The starting design is a 112-residue nanobody modelled against a helical face of ferredoxin from Turicibacter. All structures and outcomes here are computed predictions, and none has been measured.

Target: MSTRYQECVDECLACMKACNFCFNACLIDDHMEPFAHCIHLTKDCADICSFVAKALSSQTNFKNQLCQVCAEICRVCSVECMKHAHTYQHCLRCAQACESCAIACDKVLEVY

Starting nanobody, numbered sequentially along the chain: EVQLVESGGGLVQAGGSLRLSCVASGITSGGHAMAWYRQPPGNERDWVATIGPGITQYADSVKGRFTVSRDNAKNTLYLQMNSLEPEDTATYYCWDLNTVIWGQGTLVTVSS

The binder surrounds the target's Met82 with Ala33, Thr50, Trp95 and Leu97. CDR1 hydrogen-bonds to the target's Glu99, CDR2 covers Arg75, Val76 and Val79, and CDR3 lies along Leu92, Ala95 and Gln96. The framework residues Tyr37, Arg45, Trp47 and Trp102 meet the target around Lys83 and His86. Each variant is made from the best design so far, called the parent sequence.

## Trp95Ala and Val100Ser

In CDR3, Trp95 rests against the target's Met82 and Leu92, and Val100 against Leu92. Were the binder to take on Trp95Ala and Val100Ser, the predicted result would be a large loss of binding. No reliable pose emerges. Together the mutations probably strip too much nonpolar surface from this patch.

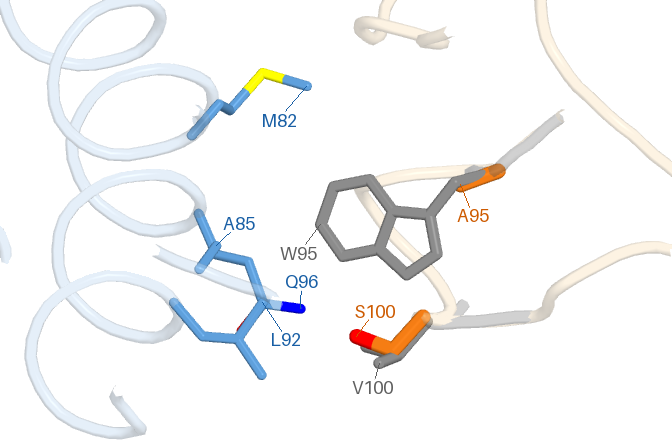
Trp95Ala and Val100Ser, laid onto the parent's pose near the target's Met82 and Leu92, with old side chains gray, new ones orange and target residues blue. Throughout, dashed lines are the polar contacts of just the one model drawn; the text counts only contacts that most of the models share.

## Gly31Leu and Thr56Ile

Neither Gly31 in CDR1 nor Thr56 in CDR2 has a steady target contact. In a word, the prediction for Gly31Leu with Thr56Ile is better. Leu31 grazes the target's Ile103, while Ile56 still makes no lasting contact. The new nonpolar touch may help, but neither mutation can be credited alone. Both enter the parent sequence.

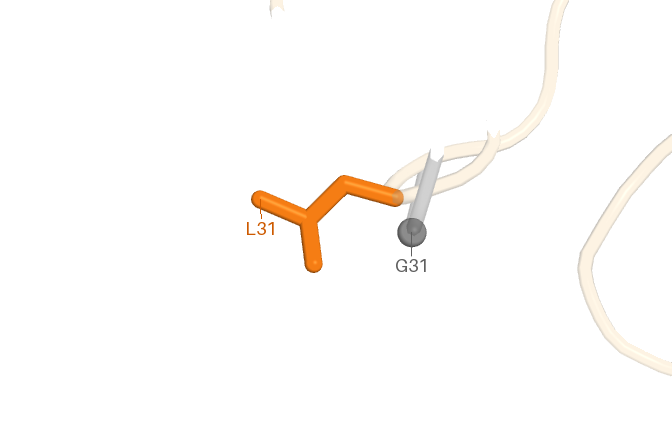
Gly31Leu, with no target residue close enough to be drawn.

## Ala33Val

Ala33 in CDR1 sits against the target's Met82, and its backbone hydrogen-bonds to Glu99. Ala33Val is predicted to weaken binding greatly. Valine keeps both interactions and also presses against Glu99, but the binder's His32 loses its hydrogen bond and packing there. The branched side chain seems to crowd out its neighbour.

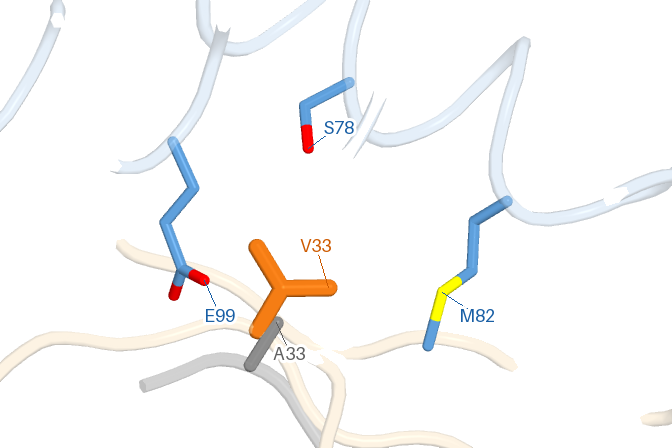
Ala33Val beside the target's Ser78, Met82 and Glu99.

## Gly54Pro and Leu97Ile

Gly54 in CDR2 brushes the target's Arg75. Leu97 in CDR3 nestles among Met82, Ala95, Gln96 and Glu99, with a backbone hydrogen bond to Gln96. Gly54Pro with Leu97Ile makes what is likely a far poorer binder than the parent sequence. The complex has no dependable pose. Proline restricts the backbone and isoleucine branches close to it, so either could disturb its loop.

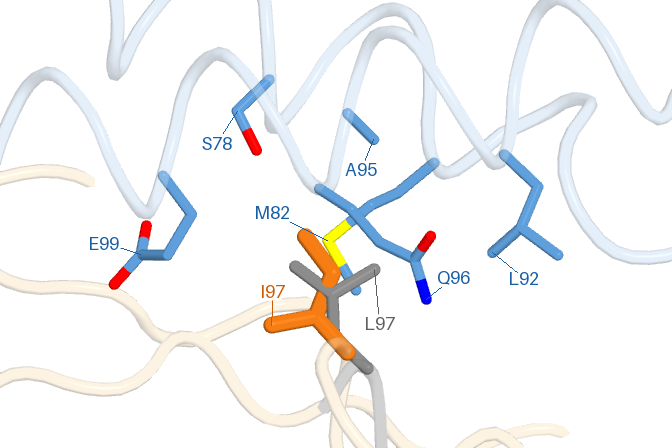
Leu97Ile among the target's Met82, Ala95, Gln96 and Glu99.

## Leu31Phe and Pro53Leu

Leu31 lightly meets the target's Ile103, and Pro53 in CDR2 skims Arg75 and Glu99. With Leu31Phe and Pro53Leu, predicted binding weakens. Leu53 lies more fully against both charged residues, while Phe31 finds no steady partner. Losing Ile103 or losing proline's rigidity could outweigh the added contact.

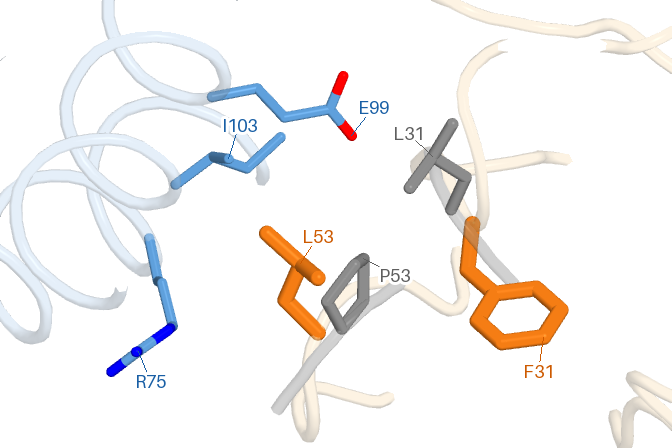
Leu31Phe and Pro53Leu near the target's Arg75, Glu99 and Ile103.

## Ala35Val and Gly54Ser

Ala35 in CDR1 just reaches the target's Met82, as Gly54 does Arg75. Once Ala35Val and Gly54Ser are introduced, binding is expected to fall far below that of the parent sequence. Val35 remains marginal and Ser54 hydrogen-bonds to Arg75, but the binder loses Ala33's bond to Glu99 and Trp95's contact with Met82. A peripheral gain apparently cannot offset a disturbed centre.

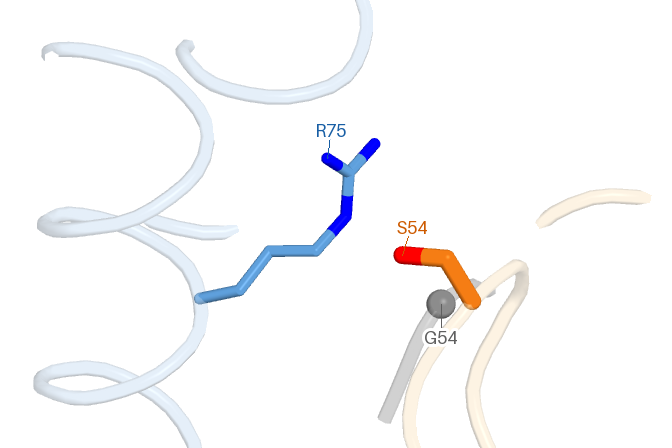
Gly54Ser beside the target's Arg75.

## His32Thr and Val100Pro

His32 in CDR1 leans against the target's Glu99 and hydrogen-bonds to it, while Val100 touches Leu92. Were the binder to adopt His32Thr and Val100Pro, predicted binding would drop sharply. Pro100 retains Leu92, but Thr32 hardly reaches Glu99. The missing hydrogen bond is a plausible cause, though proline may also strain CDR3.

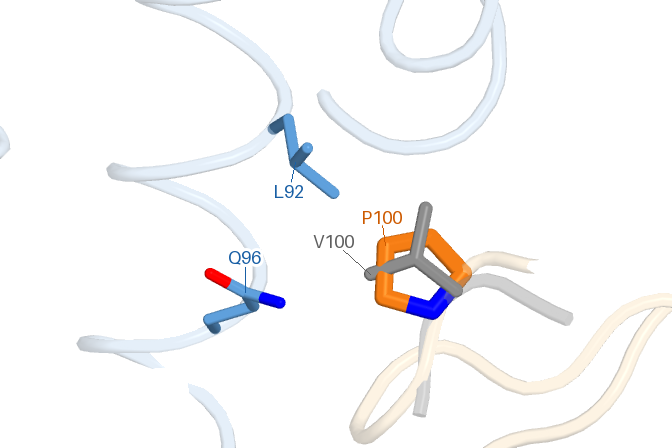
Val100Pro near the target's Leu92 and Gln96.

## His32Met

His32Met alone replaces the ring that bonds to the target's Glu99. The computed verdict is much worse. Met32 only grazes the glutamate, although the binder's Leu31 settles against Ile103. Methionine cannot donate a side-chain hydrogen bond and threonine is probably too short, which suggests that this site needs both reach and a donor.

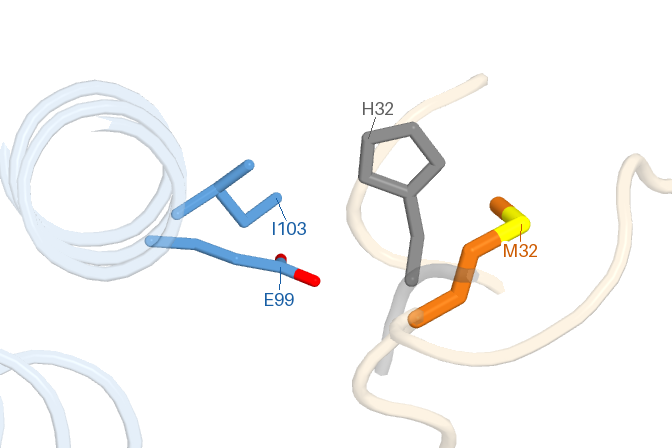
His32Met near the target's Glu99 and Ile103.

## Pro53Val

Pro53 has only glancing contact with the target's Arg75 and Glu99. Pro53Val weakens modelled binding, even though Val53 gains a backbone hydrogen bond to Arg75. Both replacements of this proline add contact yet appear in poorer variants, so its value may lie in holding the shape of CDR2.

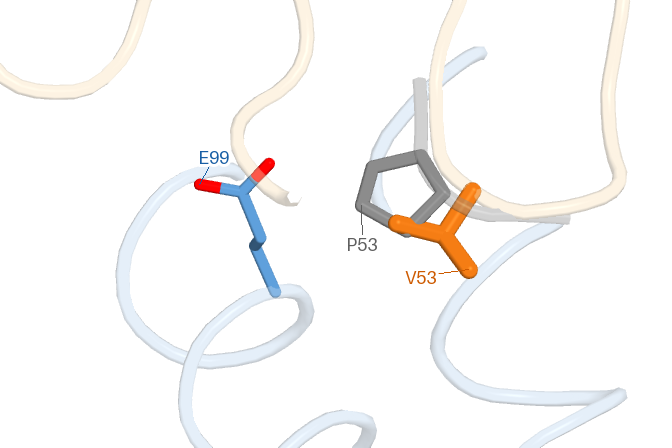
Pro53Val near the target's Glu99.

## Gly54Ser

Gly54, at the fringe of the target's Arg75, now becomes serine on its own. The result is likely a much poorer binder than the parent sequence. Ser54 merely brushes Arg75, so the contacts do not explain the loss. Glycine may permit a backbone turn that serine and proline adopt less easily.

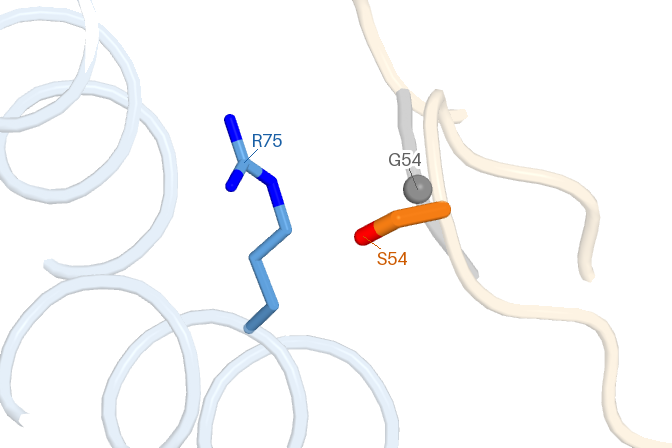
Gly54Ser next to the target's Arg75.

## Ile55Gln

Ile55 in CDR2 covers the target's Arg75, Val76 and Val79. With Ile55Gln, predicted binding declines. Gln55 keeps Arg75 but loses both valines. A polar amide is probably a poor match for their hydrocarbon surface.

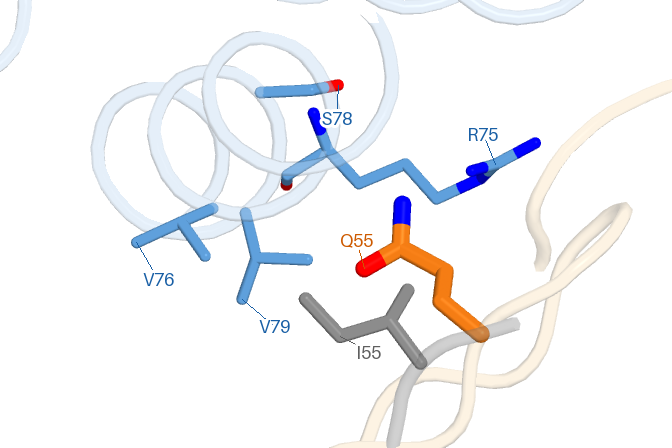
Ile55Gln by the target's Arg75, Val76 and Val79.

## Ala33Gly

Ala33Gly removes the methyl group that meets the target's Met82. Binding is expected to decrease relative to the parent sequence. The backbone bond to Glu99 survives, but the Met82 contact disappears and the binder's His32 no longer leans against Glu99. With valine apparently too large and glycine too small, alanine seems to fit the space.

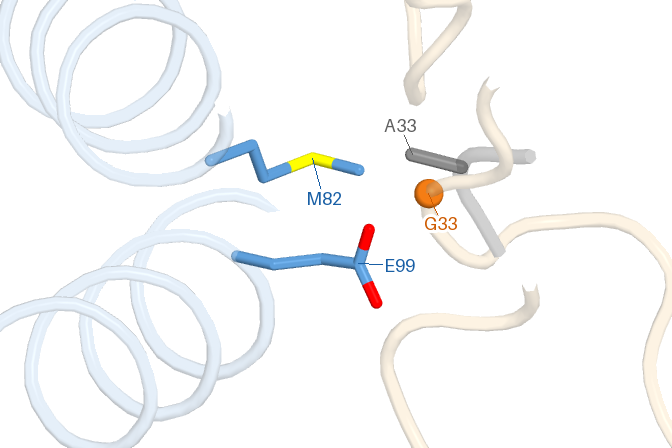
Ala33Gly beside the target's Met82 and Glu99.

## Ile55Leu

Ile55Leu puts an isomer at the position that spans the target's Arg75, Val76 and Val79. Were the binder to carry it, the predicted result would be a loss of binding. Leu55 holds Arg75 and Val79 but lets go of Val76. Nonpolar character alone appears insufficient, and the position of the branch probably matters too.

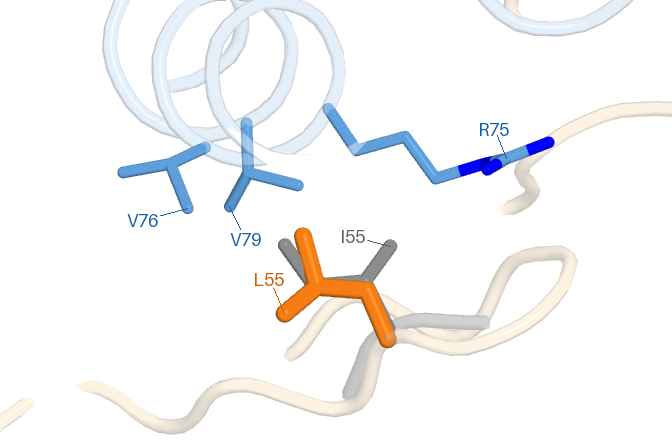
Ile55Leu by the target's Arg75, Val76 and Val79.

## Leu97Ile

Leu97Ile, now alone, alters the residue lodged among the target's Met82, Ala95, Gln96 and Glu99. Summed up briefly, the prediction is far worse. Ile97 keeps the backbone bond to Gln96 and most of the packing but no longer reaches Glu99. Moving the branch toward the backbone seems to spoil a close fit.

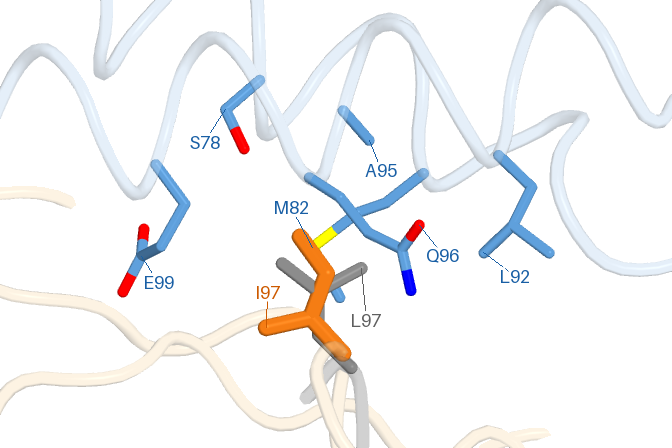
Leu97Ile surrounded by the target's Met82, Ala95, Gln96 and Glu99.

## Ala35Ser and Asn98Leu

Ala35 lies at the edge of the target's Met82, and Asn98 in CDR3 at the edge of Gln96. Ala35Ser with Asn98Leu is computed to weaken binding severely. Both new residues remain marginal, yet the binder's His32 loses its hydrogen bond to Glu99. The damage looks indirect and cannot be assigned to either mutation.

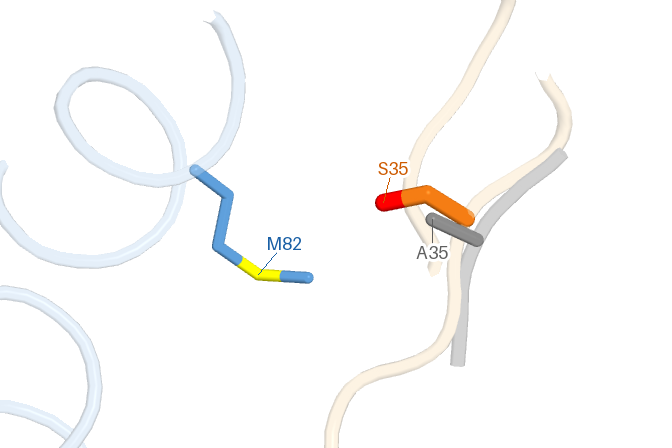
Ala35Ser near the target's Met82.

## Leu97Tyr

Leu97Tyr places an aromatic ring where leucine sits between the target's Met82, Ala95, Gln96 and Glu99. This is likely a far weaker binder than the parent sequence. The model finds no convincing pose. A space sensitive even to leucine's isomer probably cannot hold a long, rigid side chain.

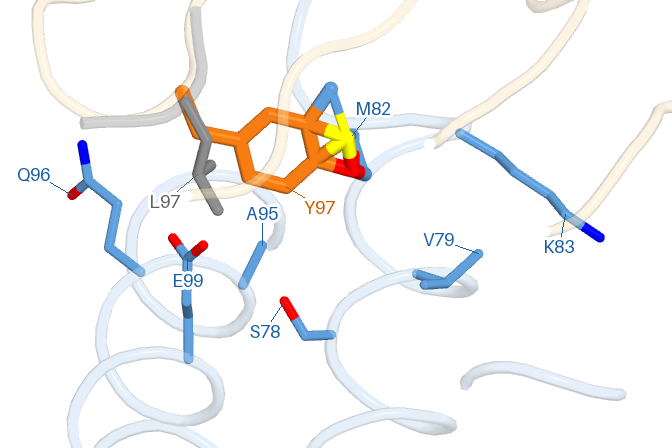
Leu97Tyr amid the target's Val79, Met82, Ala95, Gln96 and Glu99.

## Thr28Ile

Thr28 in CDR1 has no stable contact with the target. With Thr28Ile, modelled binding weakens. Ile28 makes none either, so the interface offers no explanation. An effect on the loop itself is possible.

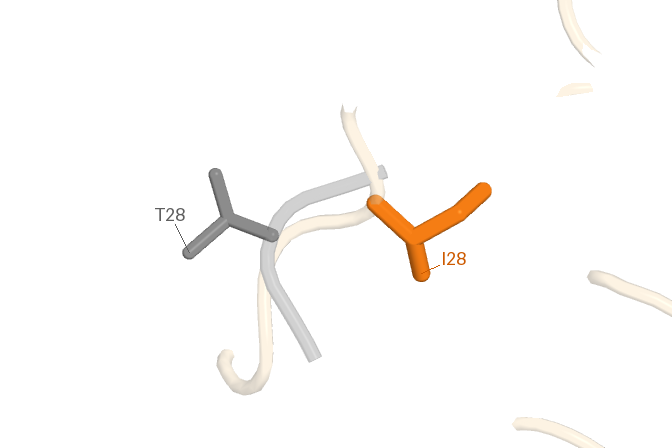
Thr28Ile, with no target residue near enough to be shown.

## Leu97Tyr and Asn98His

Leu97 fills its site beside the target's Met82, and Asn98 skims Gln96. Once Leu97Tyr is combined with Asn98His, binding is expected to decrease steeply from that of the parent sequence. Again no pose can be trusted. Tyrosine alone has the same effect, so histidine offers no evident rescue, and its own influence is unknown.

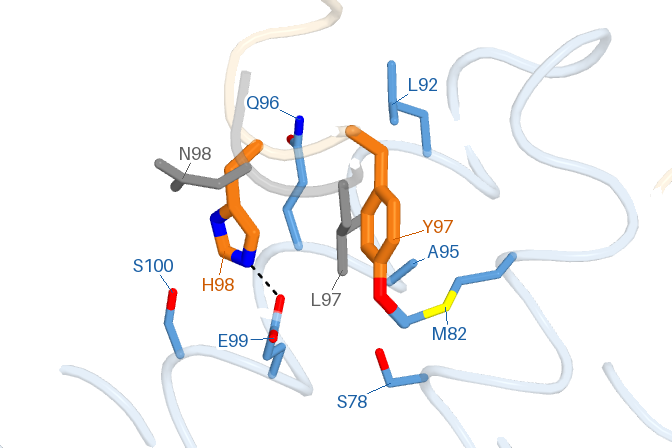
Leu97Tyr and Asn98His near the target's Met82, Ala95, Gln96 and Glu99.

## Trp95Phe

Trp95 lies against the target's Met82 and Leu92. Were the binder to take on Trp95Phe, the predicted result would be an improvement in binding. Phe95 keeps Met82 and gives up Leu92, while the binder's Leu31 closes onto Ile103 and the backbone of Asn98 hydrogen-bonds to Gln96. The smaller ring may let the loops settle while preserving nonpolar cover that alanine cannot supply. The mutation is kept.

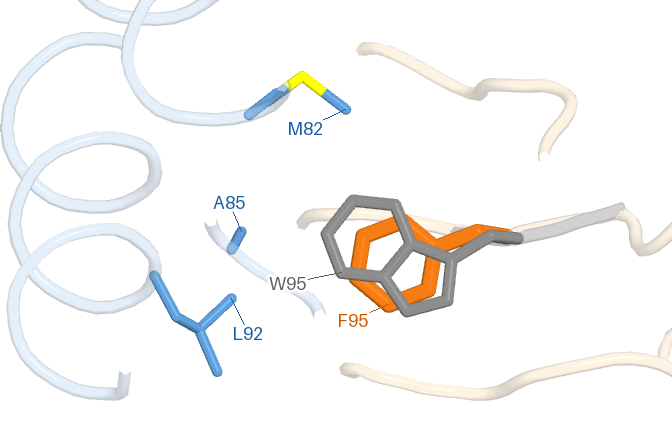
Trp95Phe near the target's Met82, Ala85 and Leu92.

## What the target asks of a binder

The best design carries Gly31Leu, Thr56Ile and Trp95Phe. It is predicted to bind far better than the starting design, with a confidently modelled interface.

Final nanobody: EVQLVESGGGLVQAGGSLRLSCVASGITSGLHAMAWYRQPPGNERDWVATIGPGIIQYADSVKGRFTVSRDNAKNTLYLQMNSLEPEDTATYYCFDLNTVIWGQGTLVTVSS

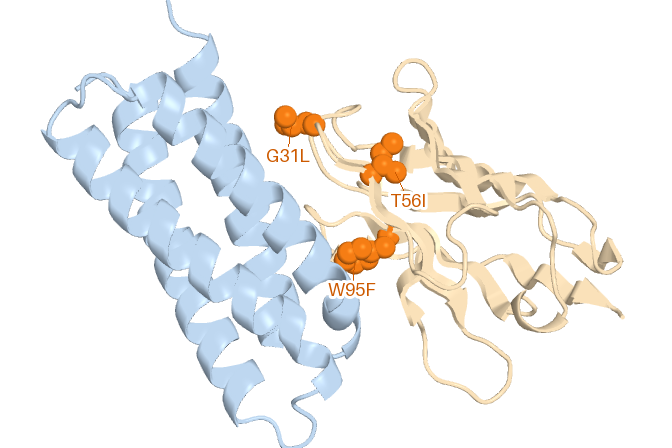
The final complex, with the target pale blue, the binder pale orange and side chains that differ from the start as orange spheres.

The predictions favor closely fitted nonpolar side chains around the target's Met82: an aromatic ring at binder position 95, with phenylalanine preferred to tryptophan, and leucine at 97. Isoleucine at 55 best covers the target's Val76 and Val79. The target's Glu99 calls for polar partners, supplied by the ring of His32 and the backbone of a small Ala33, while its Gln96 bonds to the CDR3 backbone.

At the margins, the binder's Leu31 meets Ile103 and Val100 meets Leu92, though neither contribution is isolated. Tyr37, Arg45, Trp47, Thr50, Gln57 and Trp102 maintain contacts from the target's Val79 to His86 and remain untested.

The predictions argue against adding bulk at binder positions 33 and 97, exchanging leucine and isoleucine at 55 or 97, and removing the hydrogen-bond donor at 32. They also favor keeping Pro53 and Gly54, which probably shape CDR2. An extra contact appears to be of little use when it disturbs a loop or costs the binder its hold on Met82 and Glu99.